# Editing a nanobody against capsule biosynthesis protein CapG

The starting design is a 122-residue nanobody that sits against helices and loops near the N-terminus of the target sequence, taken from the capsule biosynthesis protein CapG of Flavobacteriaceae. All structures and outcomes here are computed, and none has been tested in the laboratory.

Target: MSGSAYARFKGVIVGNNCRIITKEFGTEPWLIEIGNNVTITHGVKILTHDGSTWLFNDEKGRRFLYKKVKIGNNVFIGVNSVIMPGVIIEDKVVIAAGTIVTKSIPKGVIVGGNPVKILGLYEDYEKNVLENYVSKENMDFSLSYKNRINKVVDESSKQYITIDG

Starting design: QVQLQESGGGLVQPGGSLTLSCAASGYTENILTMGWFRQAPGKENEGVAAIFLVIDRITYADSVKGRFTISRDNAKDTVYLRMNSLKPEDTAIYYCASLNYDEEADRLKIYWGQGTQVTVSS

Here is the predicted structure of the unmutated complex.
Amino acid sequence: MSGSAYARFKGVIVGNNCRIITKEFGTEPWLIEIGNNVTITHGVKILTHDGSTWLFNDEKGRRFLYKKVKIGNNVFIGVNSVIMPGVIIEDKVVIAAGTIVTKSIPKGVIVGGNPVKILGLYEDYEKNVLENYVSKENMDFSLSYKNRINKVVDESSKQYITIDG
Amino acid sequence: QVQLQESGGGLVQPGGSLTLSCAASGYTENILTMGWFRQAPGKENEGVAAIFLVIDRITYADSVKGRFTISRDNAKDTVYLRMNSLKPEDTAIYYCASLNYDEEADRLKIYWGQGTQVTVSS
Repeated sequence: MSGSAYARFKGVIVGNNCRIITKEFGTEPWLIEIGNNVTITHGVKILTHDGSTWLFNDEKGRRFLYKKVKIGNNVFIGVNSVIMPGVIIEDKVVIAAGTIVTKSIPKGVIVGGNPVKILGLYEDYEKNVLENYVSKENMDFSLSYKNRINKVVDESSKQYITIDG
Repeated sequence: QVQLQESGGGLVQPGGSLTLSCAASGYTENILTMGWFRQAPGKENEGVAAIFLVIDRITYADSVKGRFTISRDNAKDTVYLRMNSLKPEDTAIYYCASLNYDEEADRLKIYWGQGTQVTVSS
């Protein structure tokens, strides 16, 4: 069963050509809107209310915060990221793995971290990817999955962290 | 804690009609959505139709728009799927599902029925 179908059944508005891997949409999923060509990976949590308000009570009772989340078009949200209530993610955005999105994200950027920061431009990343990454035409789909991947593994390693940071 | 009972499946000729029903019982107070999924032989489950009981929204898969109608009995926790102009490719096991809010656990949970077979064949 597709992840988009599950999200829609829970009440999330989901556009076309999406890969919705997460199953976690909280308790107000009808407050979430997702555009076209969006990938949301596993472990991503989209929050639409602030439960911490439960700590505070007075003669008027407890308080509540519910806010919508809107995700635009051509967006990728990396594994285990958290989207806070009221966030708008505009078009052409990449959110790195493990990002805590505490503010709305303007069009055309790559973001990461906690708190979230702009890491670069979508256009620059797109250009680098198209120029330098292994293409589909260079993949051999006649092979088993493991053998297909092993032929195209990038054997380089990430730079080591340094004392200077 | 919620039980779903489907009925109305069977064998029908191409172009024919069937109406499926799904009755929810048990703790039904916090049902948010009810709907239908189907699984044809050798294929993944697909969503067919859903009705959102708290907000005024109905959704359909593109493959069934204009042919299938989901509705509910407001006095009962029962939803119906009226399937018209049936085609051989509609042959599948049809599952009822409900989305429920559990107040004590503060989470949503999906309950599934056992499924009912629909076969469209001459």

Numbering runs sequentially along each chain rather than by an antibody scheme, and residues are the binder's unless marked as the target's.

Thr33, Phe37, Ala50, Phe52, Ala97, Leu99 and Ile110 surround target Phe9, which projects from a helix. Ile55 rests against target Trp30, and Leu108 against target Thr27 and Pro29. Arg57 hydrogen-bonds to the backbone of target Gly11, while framework residues Phe37, Asn45 and Trp112 meet target Met1.

Each trial is compared with the parent sequence, the best design up to that point.

## Trial 1: Leu32 to Ile and Thr33 to His

In the predictions, Leu32 to Ile with Thr33 to His appears to compromise binding. In the parent's CDR1, Leu32 grazes target Trp30 and Thr33 lies against target Phe9. A histidine ring may crowd that phenylalanine, but the variant cannot be placed reliably and neither edit is isolated. Both are dropped.

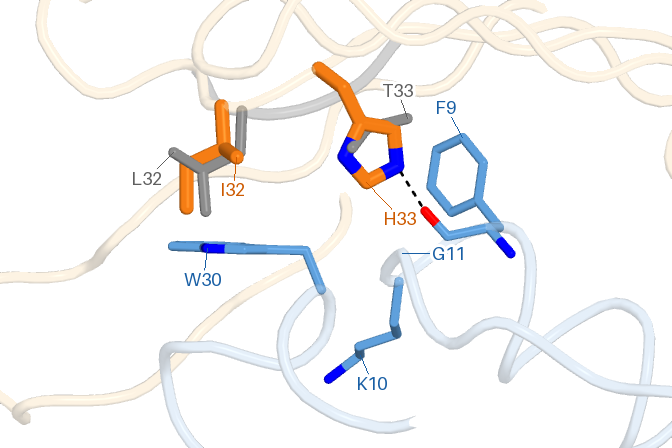
Leu32 to Ile and Thr33 to His near target Phe9 and Trp30, with old side chains gray, new ones orange and target residues blue. Dashes in these pictures mark polar contacts in a single prediction; a bond that most other predictions lack is treated as absent in the text.

## Trial 2: Ala50 to Met and Arg107 to Val

Ala50 to Met with Arg107 to Val probably impairs binding, as modelled, so both are discarded. Ala50 in CDR2 contacts target Phe9, whereas Arg107 in CDR3 only brushes target Thr27. Methionine could be too long for the space a methyl group occupied, though the new binding geometry is uncertain.

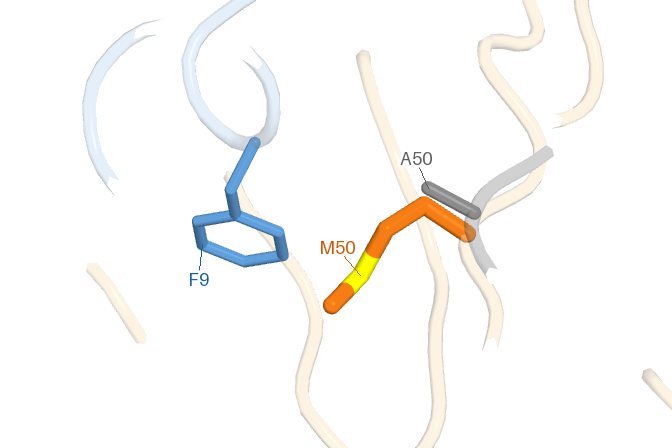
Ala50 to Met beside target Phe9.

## Trial 3: Met34 to Ser and Ile55 to Glu

With the parent sequence as the baseline, Met34 to Ser with Ile55 to Glu keeps predicted affinity about level. Position 34 stays marginal to target Phe9. Glu55 loses most of isoleucine's contact with target Trp30, and Arg57 loses its hydrogen bond, while Phe52 gains contact with target Arg8. These shifts may offset one another. The parent stays.

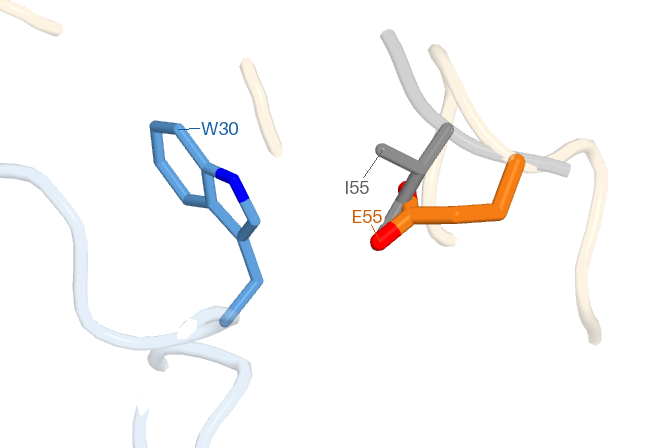
Ile55 to Glu beside target Trp30.

## Trial 4: Phe52 to Ser and Ile55 to Trp

In computed binding, Phe52 to Ser with Ile55 to Trp makes the binder inferior to the parent sequence. These CDR2 edits remove a ring from target Phe9 and Gly11 and add a bulky one near target Trp30. Without a dependable structure, either could be responsible, and neither is kept.

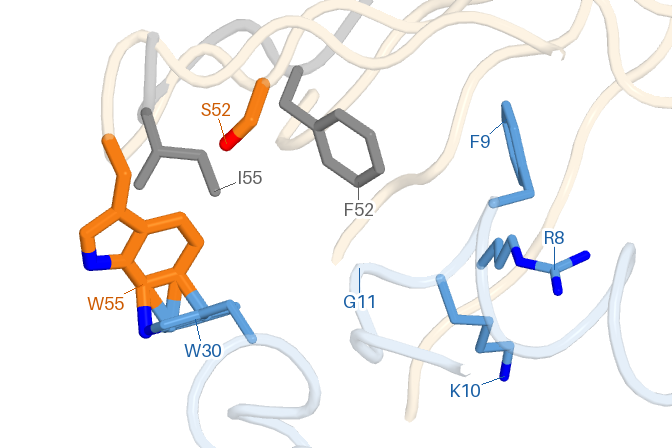
Phe52 to Ser and Ile55 to Trp near target Phe9, Gly11 and Trp30.

## Trial 5: Tyr101 to Leu and Arg107 to Met

Tyr101 to Leu with Arg107 to Met is expected to weaken the complex, and the pair is dropped. Both original CDR3 residues only skim target Thr27, and the variant's placement is unresolved, so the contacts do not explain the loss.

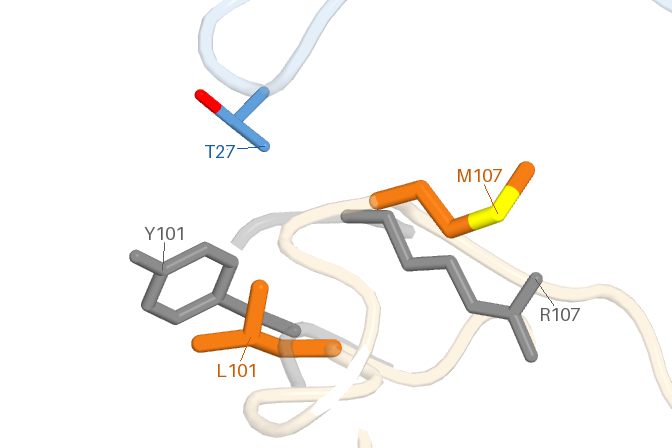
Tyr101 to Leu and Arg107 to Met near target Thr27.

## Trial 6: Phe52 to Leu

Predicted binding under Phe52 to Leu is preserved. Leucine still meets target Gly11 but no longer target Phe9. Val54 settles against target Trp30, and the Arg57 hydrogen bond disappears. The aromatic ring seems dispensable, but with no gain the parent stays.

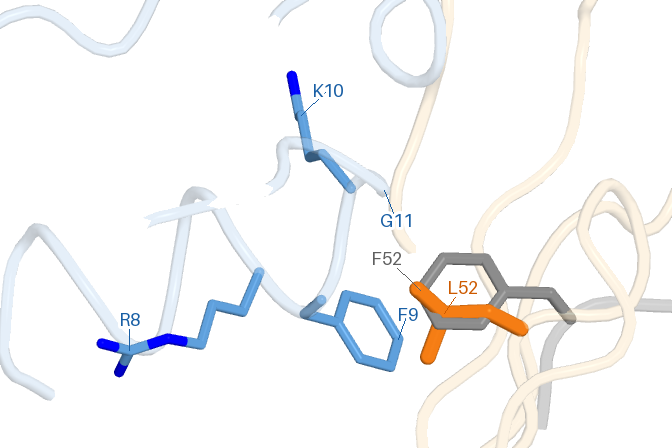
Phe52 to Leu beside target Arg8 through Gly11.

## Trial 7: Ile110 to Leu

As modelled, Ile110 to Leu appears to compromise binding and is set aside. Ile110 in CDR3 fits against target Tyr6 and Phe9, while the variant finds no convincing placement. Leucine is the same size but branches farther from the backbone, so shape probably matters here beyond hydrophobicity.

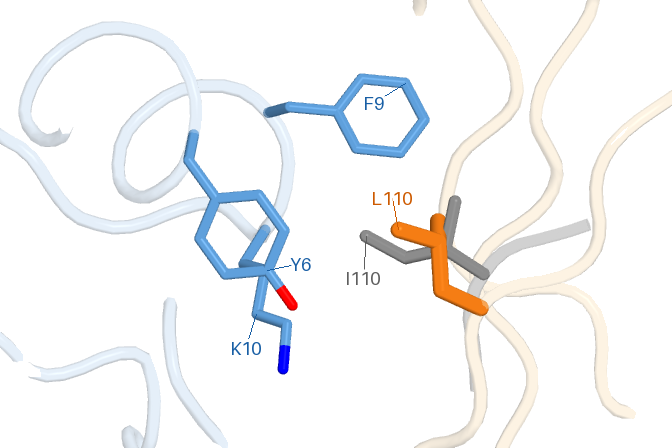
Ile110 to Leu beside target Tyr6, Phe9 and Lys10.

## Trial 8: Phe52 to Val

Phe52 to Val probably improves binding, according to the prediction. Like leucine, valine keeps target Gly11, gives up target Phe9 and lets Val54 reach target Trp30. The Arg57 hydrogen bond goes, as do the contacts of Asn45 and Trp112 with target Met1.

The contacts do not show why valine outdoes leucine. Its compact side chain, branched at the beta carbon, may better support the shape of CDR2. Val52 joins the parent sequence.

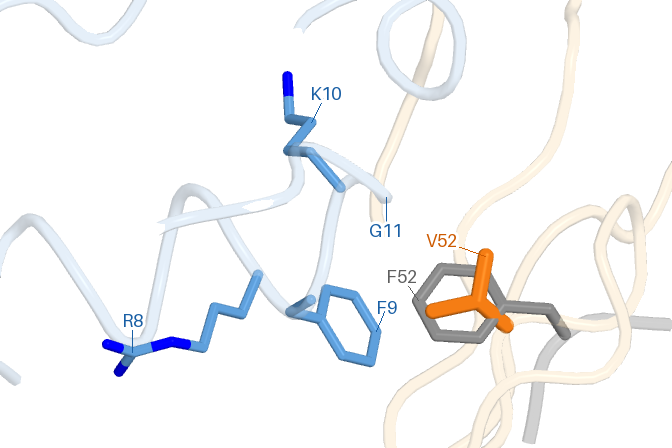
Phe52 to Val beside target Arg8 through Gly11.

## Trial 9: Ala50 to Leu and Ile110 to Ala

Against the new parent, Ala50 to Leu with Ile110 to Ala sharply lowers predicted affinity. Both positions line the pocket for target Phe9. The edits plausibly crowd one wall and hollow out another, although no trustworthy structure confirms this. Both are discarded.

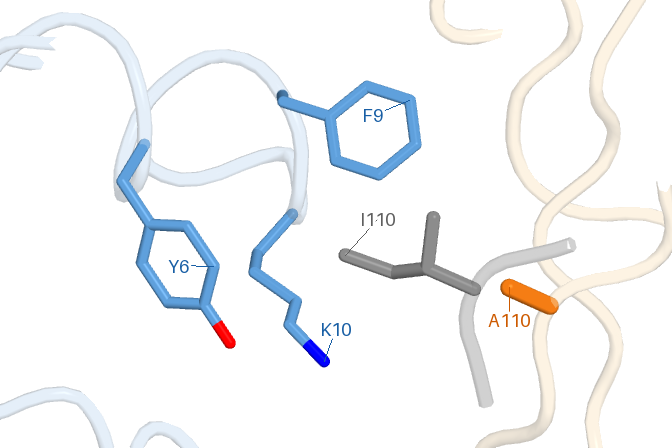
Ile110 to Ala beside target Tyr6, Phe9 and Lys10.

## Trial 10: Gly35 to Ile and Ser98 to Leu

In modelled binding, Gly35 to Ile with Ser98 to Leu makes the binder far inferior to the parent sequence. Gly35 in CDR1 and Ser98 in CDR3 lie just within reach of target Phe9. Added bulk, particularly in place of glycine, might block that ring, but the variant's fit is uncertain. Neither edit is kept.

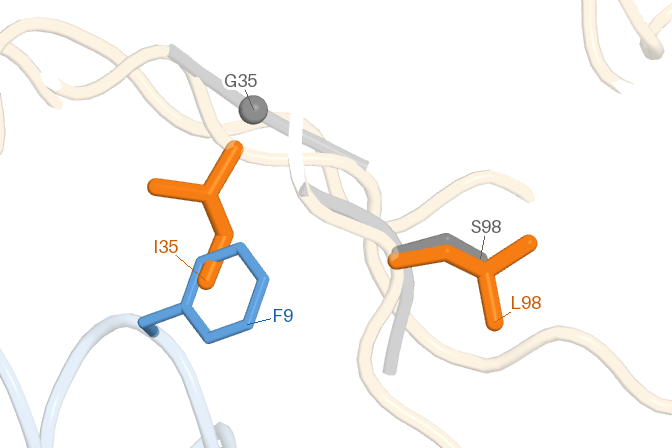
Gly35 to Ile and Ser98 to Leu near target Phe9, with the variant overlaid on the earlier design's pose.

## Trial 11: Thr33 to Ser and Ile110 to Val

Thr33 to Ser with Ile110 to Val is expected to strengthen the complex. Each side chain loses a carbon yet stays against target Phe9, and Ser33 retains the hydrogen bond that the parent's Thr33 makes to that residue's backbone. Phe37 gains target Tyr6, while Val52 loses target Gly11 and Tyr101 loses its packing against target Thr27.

Gentle trimming may seat the ring better while preserving a hydroxyl at 33 and beta branching at 110. Both edits carry forward, and the credit cannot be divided.

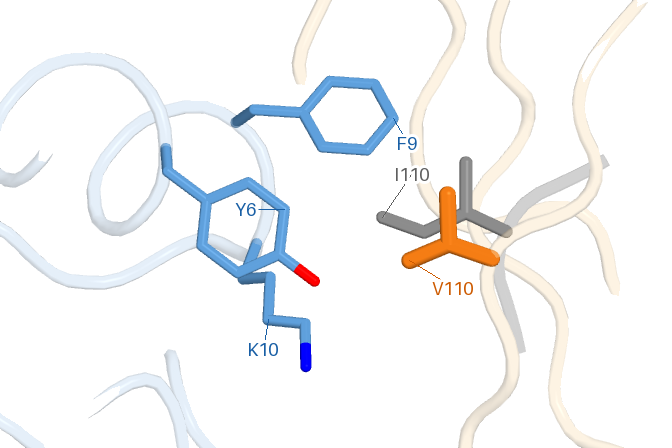
Ile110 to Val beside target Tyr6, Phe9 and Lys10.

## Trial 12: Arg107 to Lys

Computed binding under Arg107 to Lys is essentially preserved. Both positively charged side chains only brush target Thr27, as befits a peripheral position. Arg107 stays.

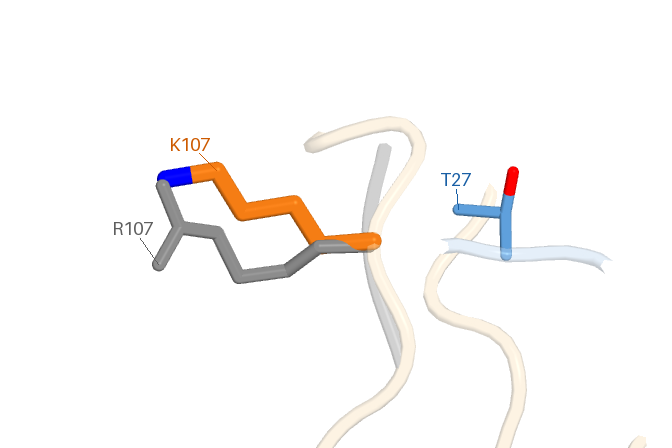
Arg107 to Lys near target Thr27.

## Trial 13: Val54 to Ser and Leu108 to Gln

In the predictions, Val54 to Ser with Leu108 to Gln appears to compromise binding severely. Position 54 still meets target Trp30, and position 108 still meets target Thr27 and Pro29, with glutamine even adding a hydrogen bond to the backbone of target Thr27. Burying polar groups costs them their water, and on this largely nonpolar patch the new bond probably cannot repay that cost. Both edits are dropped.

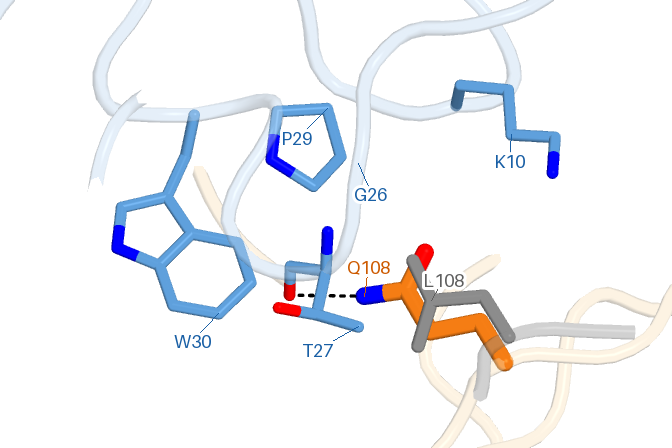
Leu108 to Gln beside target Thr27, Pro29 and Trp30.

## Trial 14: Leu32 to Ile and Ser98 to Val

Leu32 to Ile with Ser98 to Val probably improves binding, as computed. Ile32 rests against target Trp30, which leucine only grazed, while position 98 remains marginal to target Phe9. Val52 regains target Gly11, and Phe37 loses target Tyr6.

Better coverage of the tryptophan may help, or Val98 may steady CDR3. Both edits enter the parent sequence. Ile32 also appeared in trial 1, which casts suspicion on His33 there, though the parent differed.

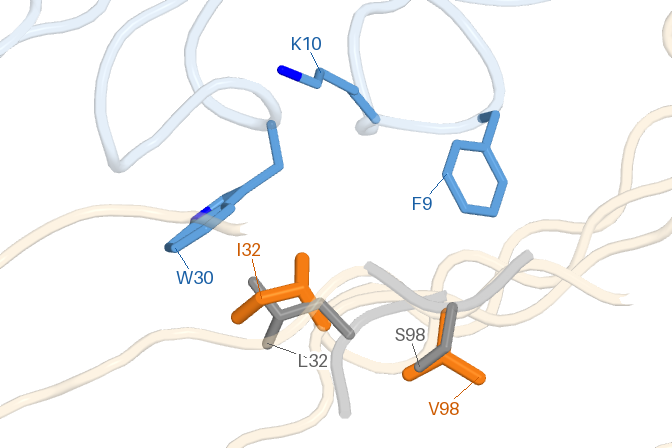
Leu32 to Ile and Ser98 to Val near target Phe9 and Trp30.

## Trial 15: Ile55 to Leu

Relative to this parent, Ile55 to Leu lowers predicted affinity. Leucine keeps target Trp30 and adds target Ile13, so the contacts do not account for the result. Touching more residues need not mean a better fit, and Ile55 stays.

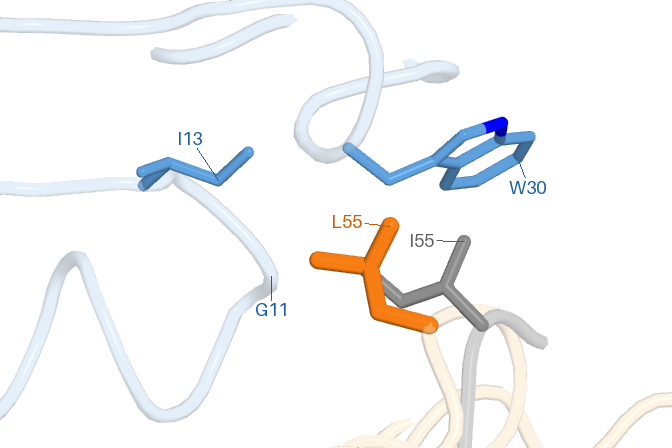
Ile55 to Leu beside target Ile13 and Trp30.

## Trial 16: Arg107 to His

In predicted binding, Arg107 to His leaves the binder on par with the parent sequence. Histidine, like arginine, hardly reaches target Thr27. Arg57 recovers its hydrogen bond to target Gly11 without evident benefit, and the edit is not kept.

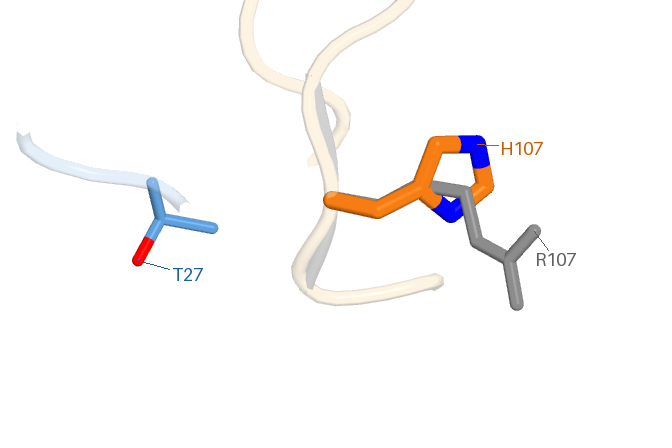
Arg107 to His near target Thr27.

## Trial 17: Arg57 to Val

Arg57 to Val is expected to weaken the complex. In the parent, this CDR2 arginine lies against target Ile13, whereas valine makes no lasting contact with the target, probably because it is too short. Arg57 stays.

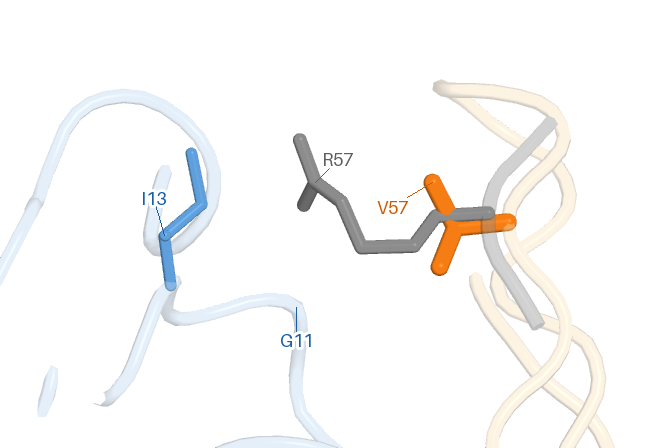
Arg57 to Val near target Gly11 and Ile13.

## The final design

The best design comes from trial 14 and carries Leu32 to Ile, Thr33 to Ser, Phe52 to Val, Ser98 to Val and Ile110 to Val. It is predicted to bind far better than the start, with moderate confidence in the modelled interface.

Final design: QVQLQESGGGLVQPGGSLTLSCAASGYTENIISMGWFRQAPGKENEGVAAIVLVIDRITYADSVKGRFTISRDNAKDTVYLRMNSLKPEDTAIYYCAVLNYDEEADRLKVYWGQGTQVTVSS

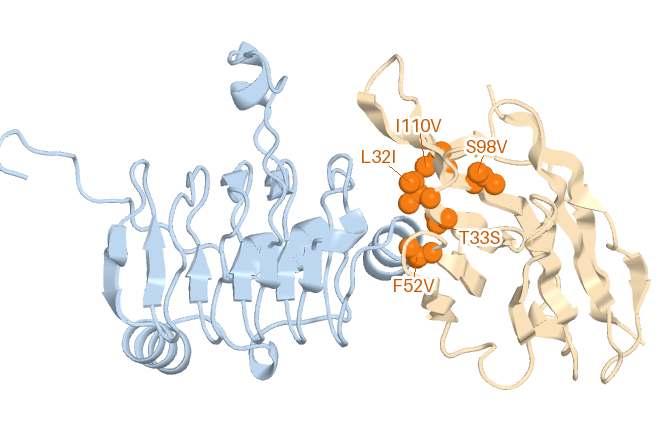
The whole final complex, with the target pale blue, the binder pale orange and side chains that differ from the start as orange spheres.

## What this target wants from a binder

The predictions favor a close-fitting, mostly nonpolar pocket for target Phe9, built from Ser33, Phe37, Ala50, Ala97, Leu99 and Val110, with Ser33 also hydrogen-bonding to the target backbone. Keep positions 33, 35 and 50 small, since each paired edit that enlarged one fared worse. At 110, prefer valine or isoleucine to leucine, and probably to alanine. At 52, next to target Gly11, valine does best of those tried.

They also favor aliphatic side chains on the neighboring patch: Ile32, Val54 and Ile55 on target Trp30, and Leu108 on target Thr27 and Pro29. Avoid making 54 and 108 polar together, even for an extra hydrogen bond. Position 55 follows no simple rule, as leucine lowered predicted affinity while glutamate was tolerated in a pair.

At the rim, Glu44 and Asn45 hydrogen-bond to the backbone of target Met1, and Thr59 meets target Arg8. Position 107 accepts lysine or histidine, but at 57 the predictions favor the long arginine that reaches target Ile13.